A phenylalanine flanked by two isoleucines lies on a β-strand near the N-terminus of the target, a DUF2007 domain-containing protein from Saprospirales. The binder designed against it was a nanobody. All structures and binding outcomes described here were predicted by computation, and none was measured in an assay.

The target sequence was: MEMETIFISVSELKVMTAMHLLKEAGITAHHINKMDSAHANIFGEIQIIVHKEDEDKARVILQEAEII

The starting nanobody was: DVQLVESGGGLVQPGGSLRLSCAASGRTSRIYIMGWFRQAPGKAREFVVAINWNGNTDDAVSLEGRFTISRDNAKNTVYLQINSLRPEDTAVYYCASSPIINFDRTYYESIYKYWGQGTLVTVSS

Structure prediction before any mutation:
Amino acid sequence: MEMETIFISVSELKVMTAMHLLKEAGITAHHINKMDSAHANIFGEIQIIVHKEDEDKARVILQEAEII
Amino acid sequence: DVQLVESGGGLVQPGGSLRLSCAASGRTSRIYIMGWFRQAPGKAREFVVAINWNGNTDDAVSLEGRFTISRDNAKNTVYLQINSLRPEDTAVYYCASSPIINFDRTYYESIYKYWGQGTLVTVSS
Repeated sequence: MEMETIFISVSELKVMTAMHLLKEAGITAHHINKMDSAHANIFGEIQIIVHKEDEDKARVILQEAEII
Repeated sequence: DVQLVESGGGLVQPGGSLRLSCAASGRTSRIYIMGWFRQAPGKAREFVVAINWNGNTDDAVSLEGRFTISRDNAKNTVYLQINSLRPEDTAVYYCASSPIINFDRTYYESIYKYWGQGTLVTVSS
């Protein structure tokens, strides 16, 4: 299934928190250290990706948690 | 699936002001960051200002606060107010948006998935 990036941060704490929230909601999520290849030039940025069918739910969860 | 249309460009005198608009349509629920970029002739496109879904803004320090973004959620529209215009502000101004719920580095062009066609601002010298 197709994966979508929904969150990018240099903060490991924010990424770990976001991953825990998504896991608690039953959403399959992964974190990877990659950005859009056309402009990928920053070390340490971590992306959270989810299945496309889950992306809107995942965004609401993270938005409501205010972990930005 | 998000469409952005800029308007409001034109010819202005140095020291003048101009307001640009960017109307969004389509899947607007996926707009988390809106930003303005500009490209002067022969130069790379550069970040101007952005606003995220919670209203926080980020602007290019080199522009000395002369560029202000604002948002009208009822119209899915953002505005760029440009004050104290200088000839070096002459550029094509682009509206862009991102579906990514992250504002750590909103000045990075790579996070912006949707782009408008641009509107030309010319400041007479």

Residues were numbered sequentially along each chain, not by an antibody scheme. At each step a script introduced mutations into the parent sequence, the best design so far. The starting nanobody could not be placed on the target with confidence.

The first step combined W53K in CDR2 with R105A and K113R in CDR3, and gave a predicted loss. Neither the parent sequence nor the variant had a reliable binding mode, so no contacts could explain the difference.

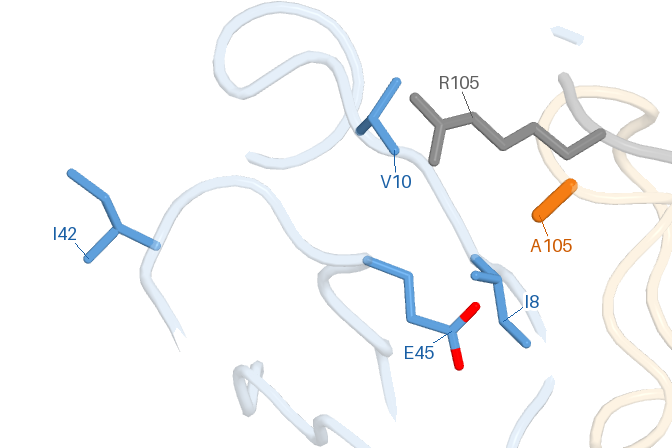
R105A is shown near target I8, V10, I42 and E45, with the old side chain gray, the new one orange and target residues blue. Throughout, dashed lines are the polar contacts of just the one model drawn; only those that persist from model to model count as bonds in the text.

I101E, F103V and R105W, all in CDR3, also produced a predicted loss. The loop acquired an acid and traded a base for an aromatic ring, but its position on the target remained uncertain.

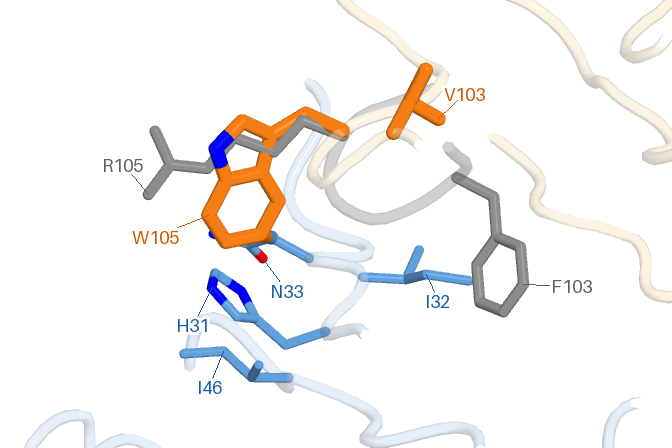
R105W and F103V are shown near target H31, I32, N33 and I46, with the old binder laid onto the new pose.

With N54L, I101G and R105L, predicted binding declined. Two leucines added hydrophobic surface and the glycine allowed more backbone freedom, yet no dependable complex emerged.

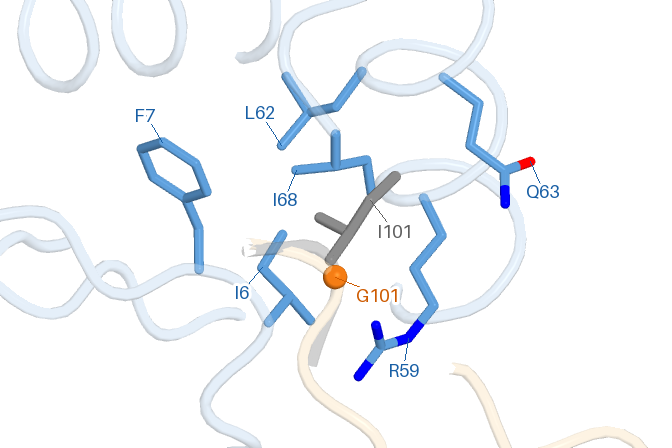
I101G is shown with target I6, F7, R59, L62 and Q63.

Y32N, D104L and R105W came next, and the result was a predicted loss. Two adjacent charges in CDR3 became hydrophobic residues and CDR1 lost a ring. Without a trustworthy structure the cause could not be read, and the starting nanobody remained the parent sequence.

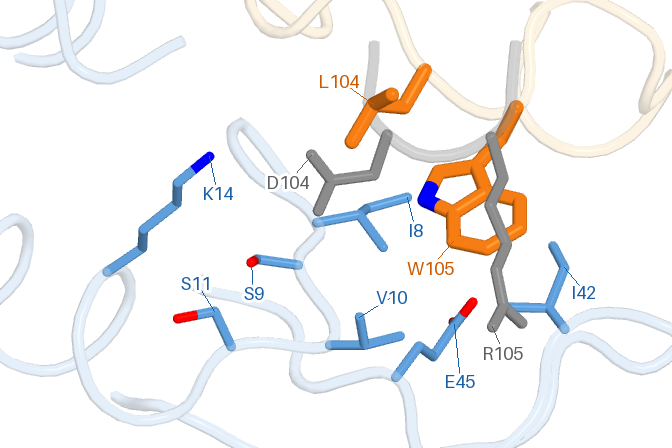
R105W and D104L are shown with target I8, S9, V10, K14 and E45.

The fifth step joined F103V, R105A and Y112F, and brought a large predicted gain. Where there had been no defined interface, CDR3 now lay along the target strand containing F7. Binder V103 rested against target F7 and K14 and formed a main-chain hydrogen bond with target I8. Binder A105 lay against target I8 and E45, while binder F112 made no persistent contact.

The smaller side chains at 103 and 105 may have let the loop come close enough to pair with the strand. Each had already appeared in a losing combination, however, so no single mutation could take the credit. All three were carried into the new parent sequence.

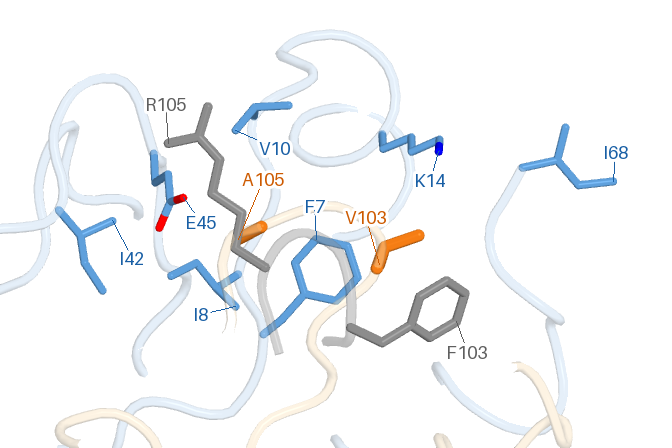
F103V and R105A are shown with target F7, I8, V10, K14 and E45.

I100M, N102Y and A105F led to a large predicted loss. In the parent sequence, binder I100 had covered target T5, F7 and I8, binder N102 had grazed I8, and binder A105 had fitted against I8 and E45. The variant had no reliable placement. Two new rings and a longer, more flexible methionine may have been too much for a loop held so near the strand.

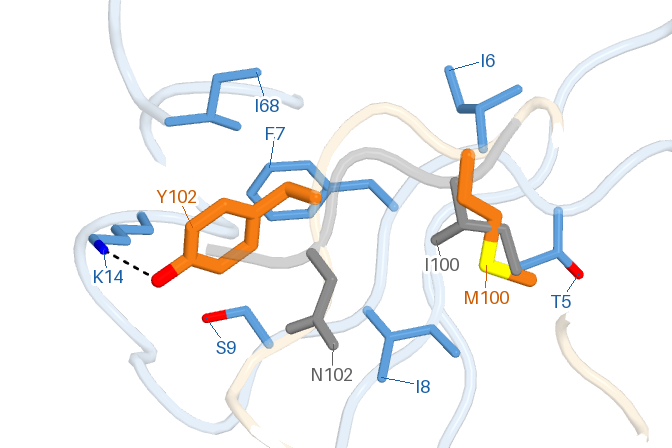
N102Y and I100M are shown with target T5, I6, F7 and I8.

The predicted loss from I101N, T106Y and Y108A was likewise large. Binder I101 had done two jobs: its backbone hydrogen-bonded to target I6 and I8, and its side chain lay against target F7, R59 and L62. The backbone of binder T106 had bonded to target E45, and binder Y108 had brushed target N41. The complex was now uncertain, perhaps partly because a polar amide was a poor partner for a phenylalanine and a leucine.

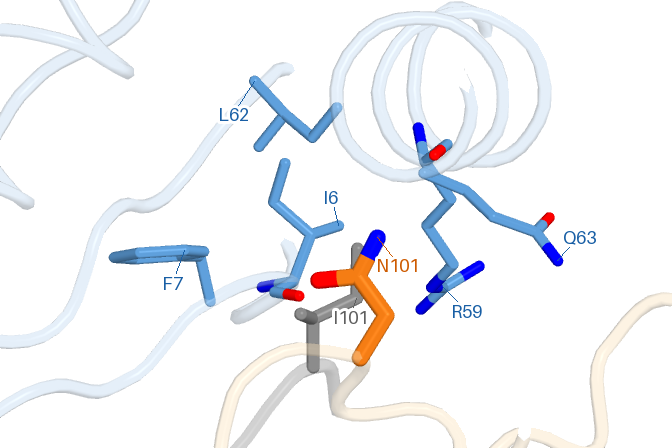
I101N is shown with target I6, F7, R59 and L62, the variant laid onto the earlier design's pose.

Y32W, V103I and S110T each enlarged a side chain, and together they caused a large predicted loss. Binder Y32 had leaned on target R59 and Q63 and hydrogen-bonded to Q63, binder V103 had sat against target F7 and K14, and binder S110 had made no lasting contact. The binding mode became undefined. Crowding at 32 or 103 was a plausible cause, although the two could not be separated.

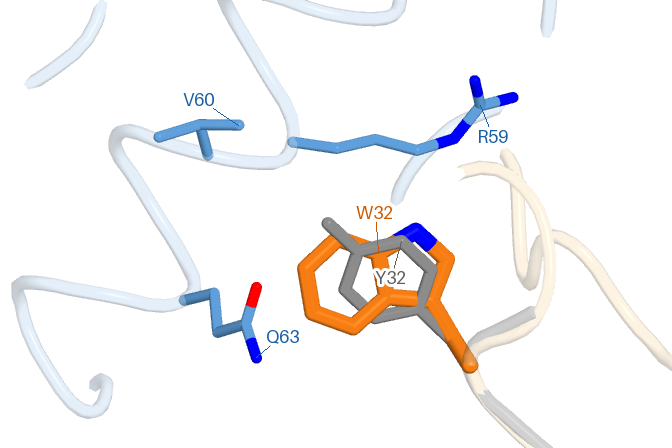
Y32W is shown with target R59, V60 and Q63, the variant laid onto the earlier design's pose.

A step carrying R27Y, Y32E and D104G ended in a large predicted loss. Binder R27 had formed a salt bridge with target D56. Binder D104 had formed another with target K14, while also touching and hydrogen-bonding to target S9 and V10. The mutations removed both charged partners along with the ring of binder Y32, which probably helped to leave the variant without a dependable placement.

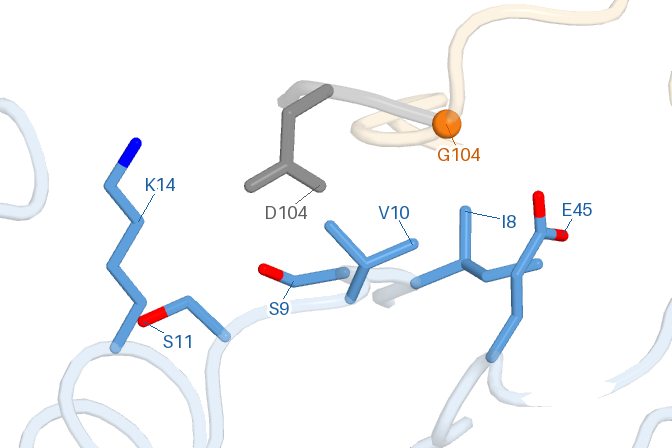
D104G is shown with target S9, V10, S11 and K14, the variant laid onto the earlier design's pose.

R27K, I101L and D104S gave a large predicted loss. This time the complex could still be read. Binder K27 kept the positive charge but did not sustain the bridge to target D56. Binder L101 still met target F7, R59 and L62 and added Q63, but it lost the backbone bond to target I8. Binder S104 held only a hydrogen bond to the main chain of target V10, with no charge to offer K14. Modest chemical changes had apparently loosened both the ion pairs and the strand pairing.

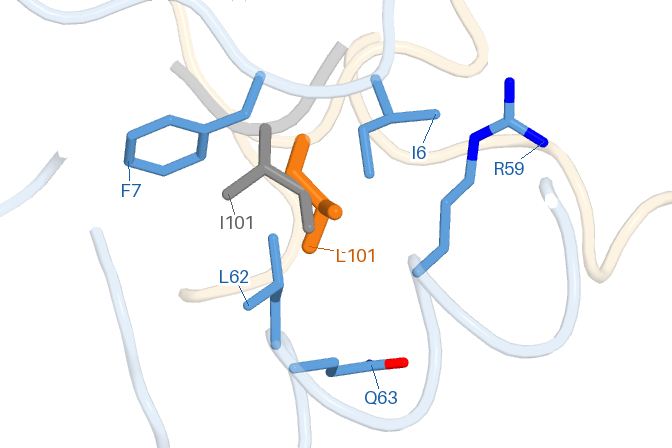
I101L is shown with target I6, F7, R59, L62 and Q63.

When Y32T, I101L and D104F were combined, predicted binding fell steeply. The parent's contacts from these positions, spanning target I6 to K14 and R59 to Q63, gave way to an uncertain arrangement. A phenyl ring at binder 104 could not replace a carboxylate beside target K14, though the other mutations may have contributed as much.

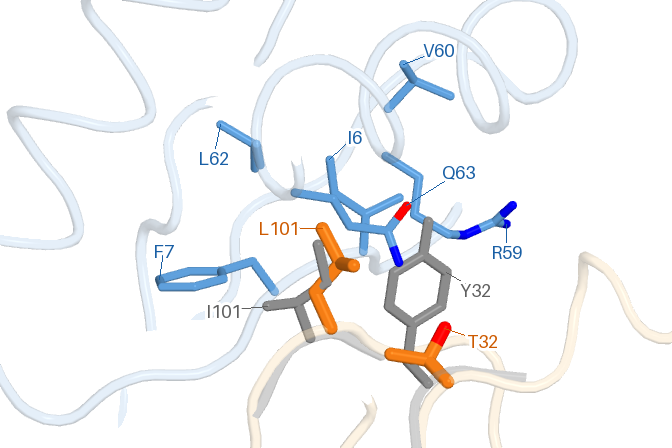
I101L and Y32T are shown with target F7, R59, L62 and Q63.

The twelfth step, Y32F, I100F and V103H, registered a large predicted loss. It removed the hydroxyl of binder Y32, which had hydrogen-bonded to target Q63, and put rings at both 100 and 103, where branched aliphatic residues had touched target F7. No reliable complex remained, possibly because the rings fitted the strand surface less well. The parent sequence was still that of the fifth step.

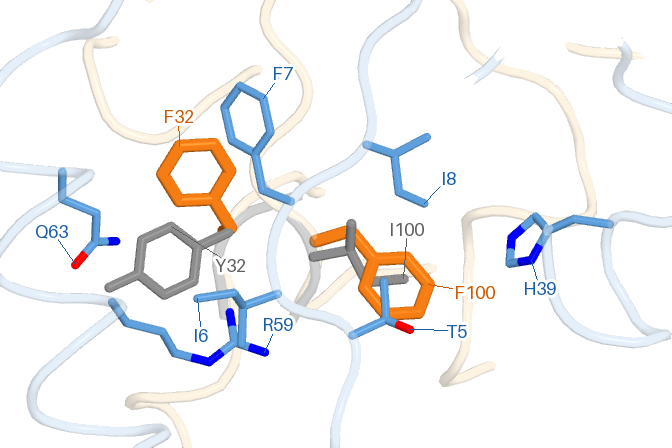
I100F and Y32F are shown with target T5, F7, I8, R59 and Q63.

W53K, N102V and K113R yielded a predicted gain. Binder K113 had made no stable contact, whereas R113 formed salt bridges with target E4 and E55. The broad guanidinium group of arginine is well suited to engaging more than one carboxylate. Binder K53 only grazed target Q63, against which the tryptophan had rested, and binder V102 touched target I8 as lightly as the asparagine had.

Elsewhere, the backbone of binder V103 gained a bond to target S9, and binder P99 exchanged a backbone bond to target R59 for packing against it. Binder Y32 gave up its packing on R59 and its bond to Q63. The new salt bridges offered the likeliest explanation for the gain, but W53K and K113R had also been part of the losing first step, so their value seemed to depend on the surrounding sequence. The variant became the parent sequence.

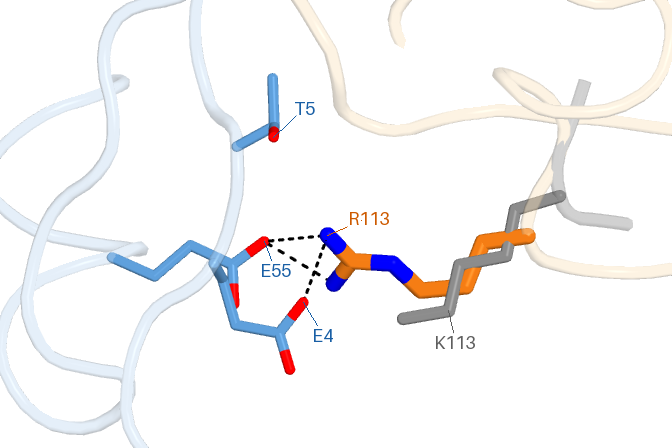
K113R is shown with target E4, T5 and E55.

S98T, T106R and S110G were then introduced, with a predicted gain as the result. None of the new residues held a steady contact with the target, and of the old ones only binder T106 had brushed target E45. The contacts therefore did not explain the improvement, which may have come from the conformation of CDR3. All three mutations were kept.

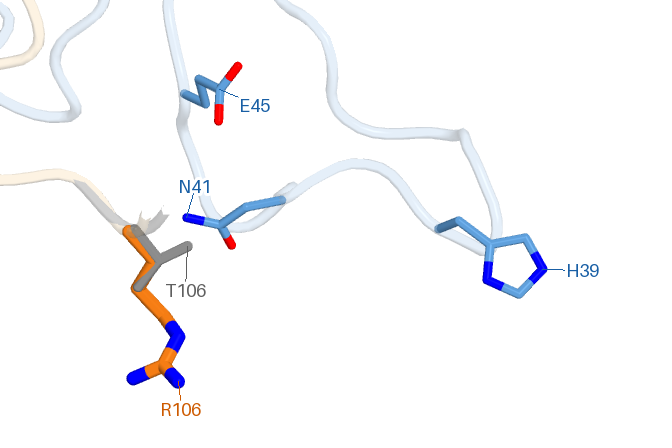
T106R is shown with target H39, N41 and E45.

For N54M, V102M and R106K, the outcome was a large predicted loss. Binder M54 gave up a faint contact with target I68, and binder K106 made a faint one with target E45. Binder M102 reached target F7 and I68 and formed a backbone bond with I8, as did binder D104, which also bonded to target S9. Binder Y32 regained contact with target R59.

Against these additions, binder I101 and V103 both lost their backbone bonds to I8, and V103 left F7. The loop seemed to have slipped out of its register along the strand, and the new contacts did not appear to compensate.

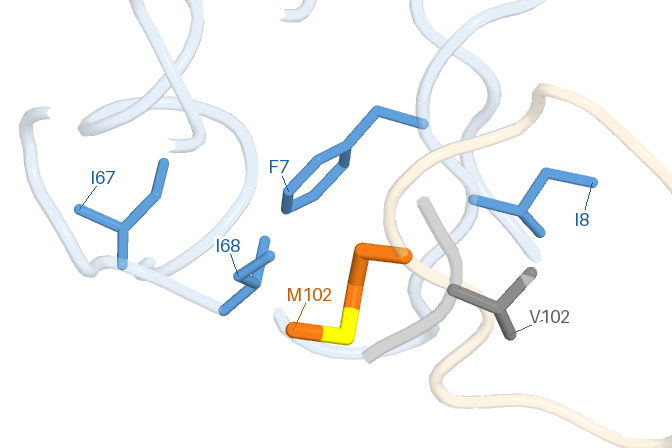
V102M is shown with target F7, I8, I67 and I68.

P99F, I100T and I101F resulted in a predicted loss. Binder F99 stayed against target R59 and added a backbone bond to it. Binder T100 kept the contacts with target T5 through I8 and hydrogen-bonded to the T5 main chain. Binder F101 preserved the strand pairing and extended its packing to target L62. A few backbone bonds appeared elsewhere, while binder Y108 stopped packing against target E45. These contacts gave no clear reason for the loss, although giving up a rigid proline or burying a hydroxyl may have carried a cost.

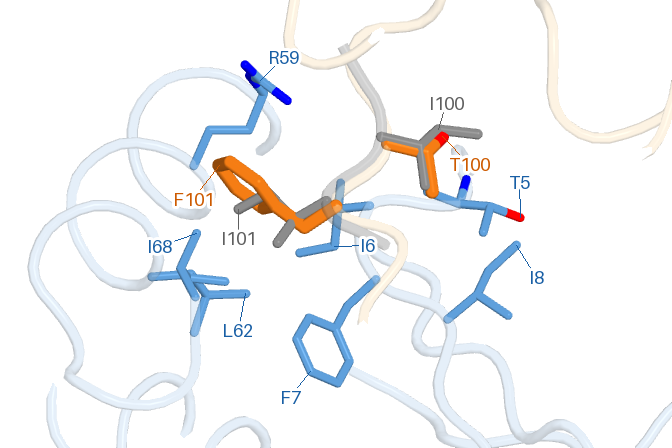
I101F and I100T are shown with target T5, I6, F7, I8, R59 and L62.

A step with I100L, D104N and Y108N produced a large predicted loss. Binder L100 still touched target T5, I6 and I8, but no longer F7. Binder N104 reduced the salt bridge with target K14 to a hydrogen bond, and binder N108 lost both the packing and the hydrogen bond that the tyrosine had made with target E45. Branching, charge and reach could each have mattered.

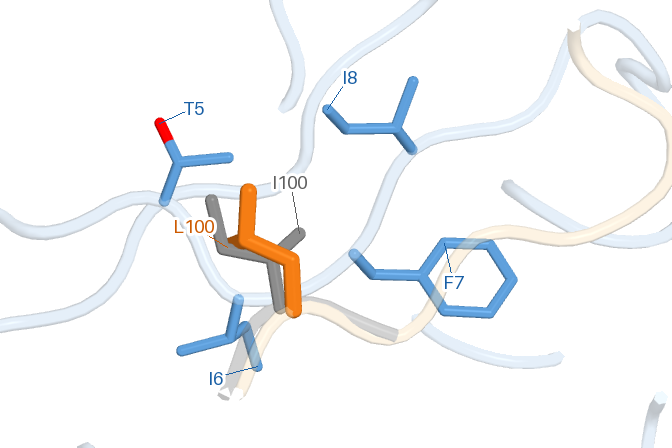
I100L is shown with target T5, I6, F7 and I8.

Predicted binding dropped sharply with R30G, I100N and D104A. Binder G30 lost the arginine's salt bridge to target D56, though it also removed a positive charge from beside target R59. Binder N100 kept target T5 and I6 and hydrogen-bonded to R59, but abandoned F7 and I8. Binder A104 had a backbone bond to target V10 in place of the bridge to K14, and binder R113 parted from target E55. The new hydrogen bonds were apparently poor compensation for the lost ion pairs and hydrophobic cover.

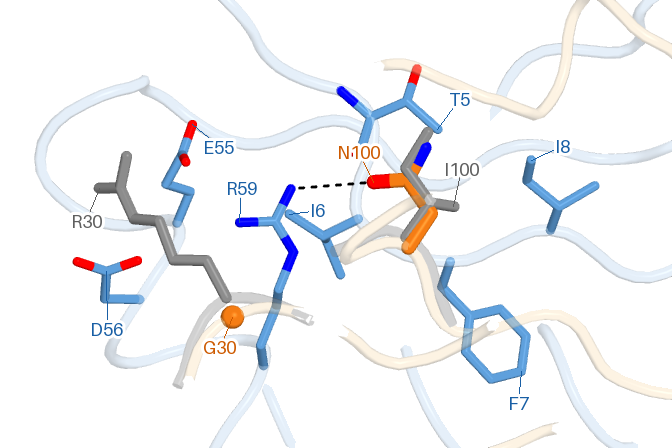
I100N and R30G are shown with target T5, F7, I8, D56 and R59.

R30Q, R106S and R113H gave a predicted loss. Binder Q30 met target D56 with a hydrogen bond instead of a salt bridge, and binder S106 skimmed target E45. Binder H113, shorter than arginine and mostly neutral, lost the bridges to target E4 and E55 and a bond to the T5 backbone. The arginines at 30 and 113 had both lain near the like-charged target R59, but their attraction to the acids seemed to have outweighed that repulsion.

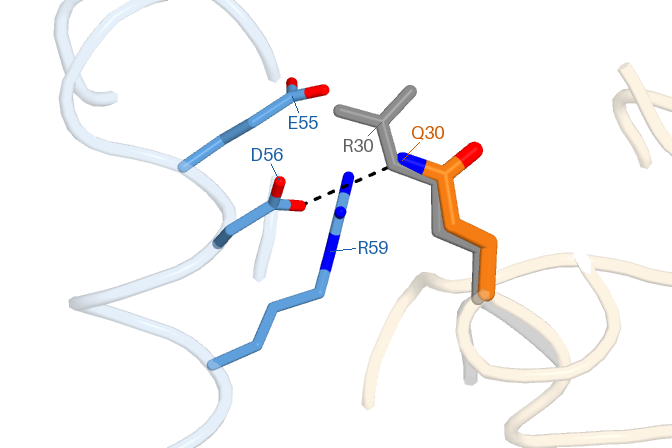
R30Q is shown with target E55, D56 and R59.

The best design was thus the parent sequence established at the fourteenth step. It carried W53K, S98T, N102V, F103V, R105A, T106R, S110G, Y112F and K113R, and showed a large predicted gain over the start, with a confidently modelled interface.

Its sequence was: DVQLVESGGGLVQPGGSLRLSCAASGRTSRIYIMGWFRQAPGKAREFVVAINKNGNTDDAVSLEGRFTISRDNAKNTVYLQINSLRPEDTAVYYCASTPIIVVDARYYEGIFRYWGQGTLVTVSS

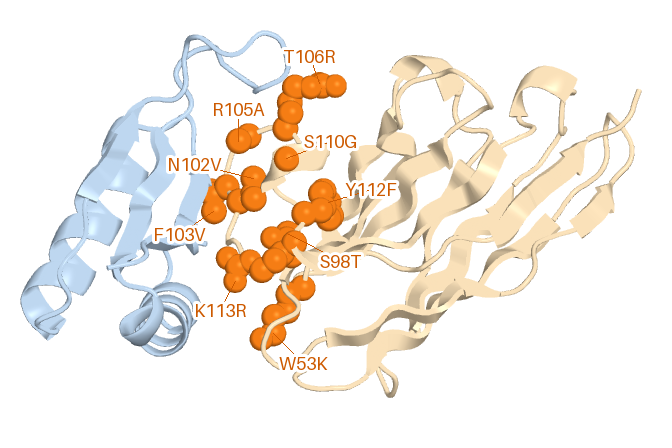
The final complex is shown with the target pale blue, the binder pale orange and the side chains that differ from the start as orange spheres.

The predictions favored a CDR3 that paired with the target's strand, through the backbone of binder 101 to target I6 and I8, and of binder 103 to I8 and S9. Compact, β-branched hydrophobic side chains did best here: isoleucine at 100 and 101 and valine at 103, all touching target F7. Binder P99 rested on target R59 and binder I111 on I8, and the best design kept small residues at 102 and 105.

Around this core, the models favored complementary charges: aspartate at binder 104 for target K14, arginines at 27 and 30 for target D56, and arginine at 113 for target E4 and E55. Binder Y108 and K53 added hydrogen bonds to target E45 and Q63. The predictions disfavored combinations that neutralized the ion pairs, put rings or polar groups at 100, 101 or 103, or disturbed the strand register, even when new contacts formed. Because mutations always came in groups, these preferences remained inferences about each position.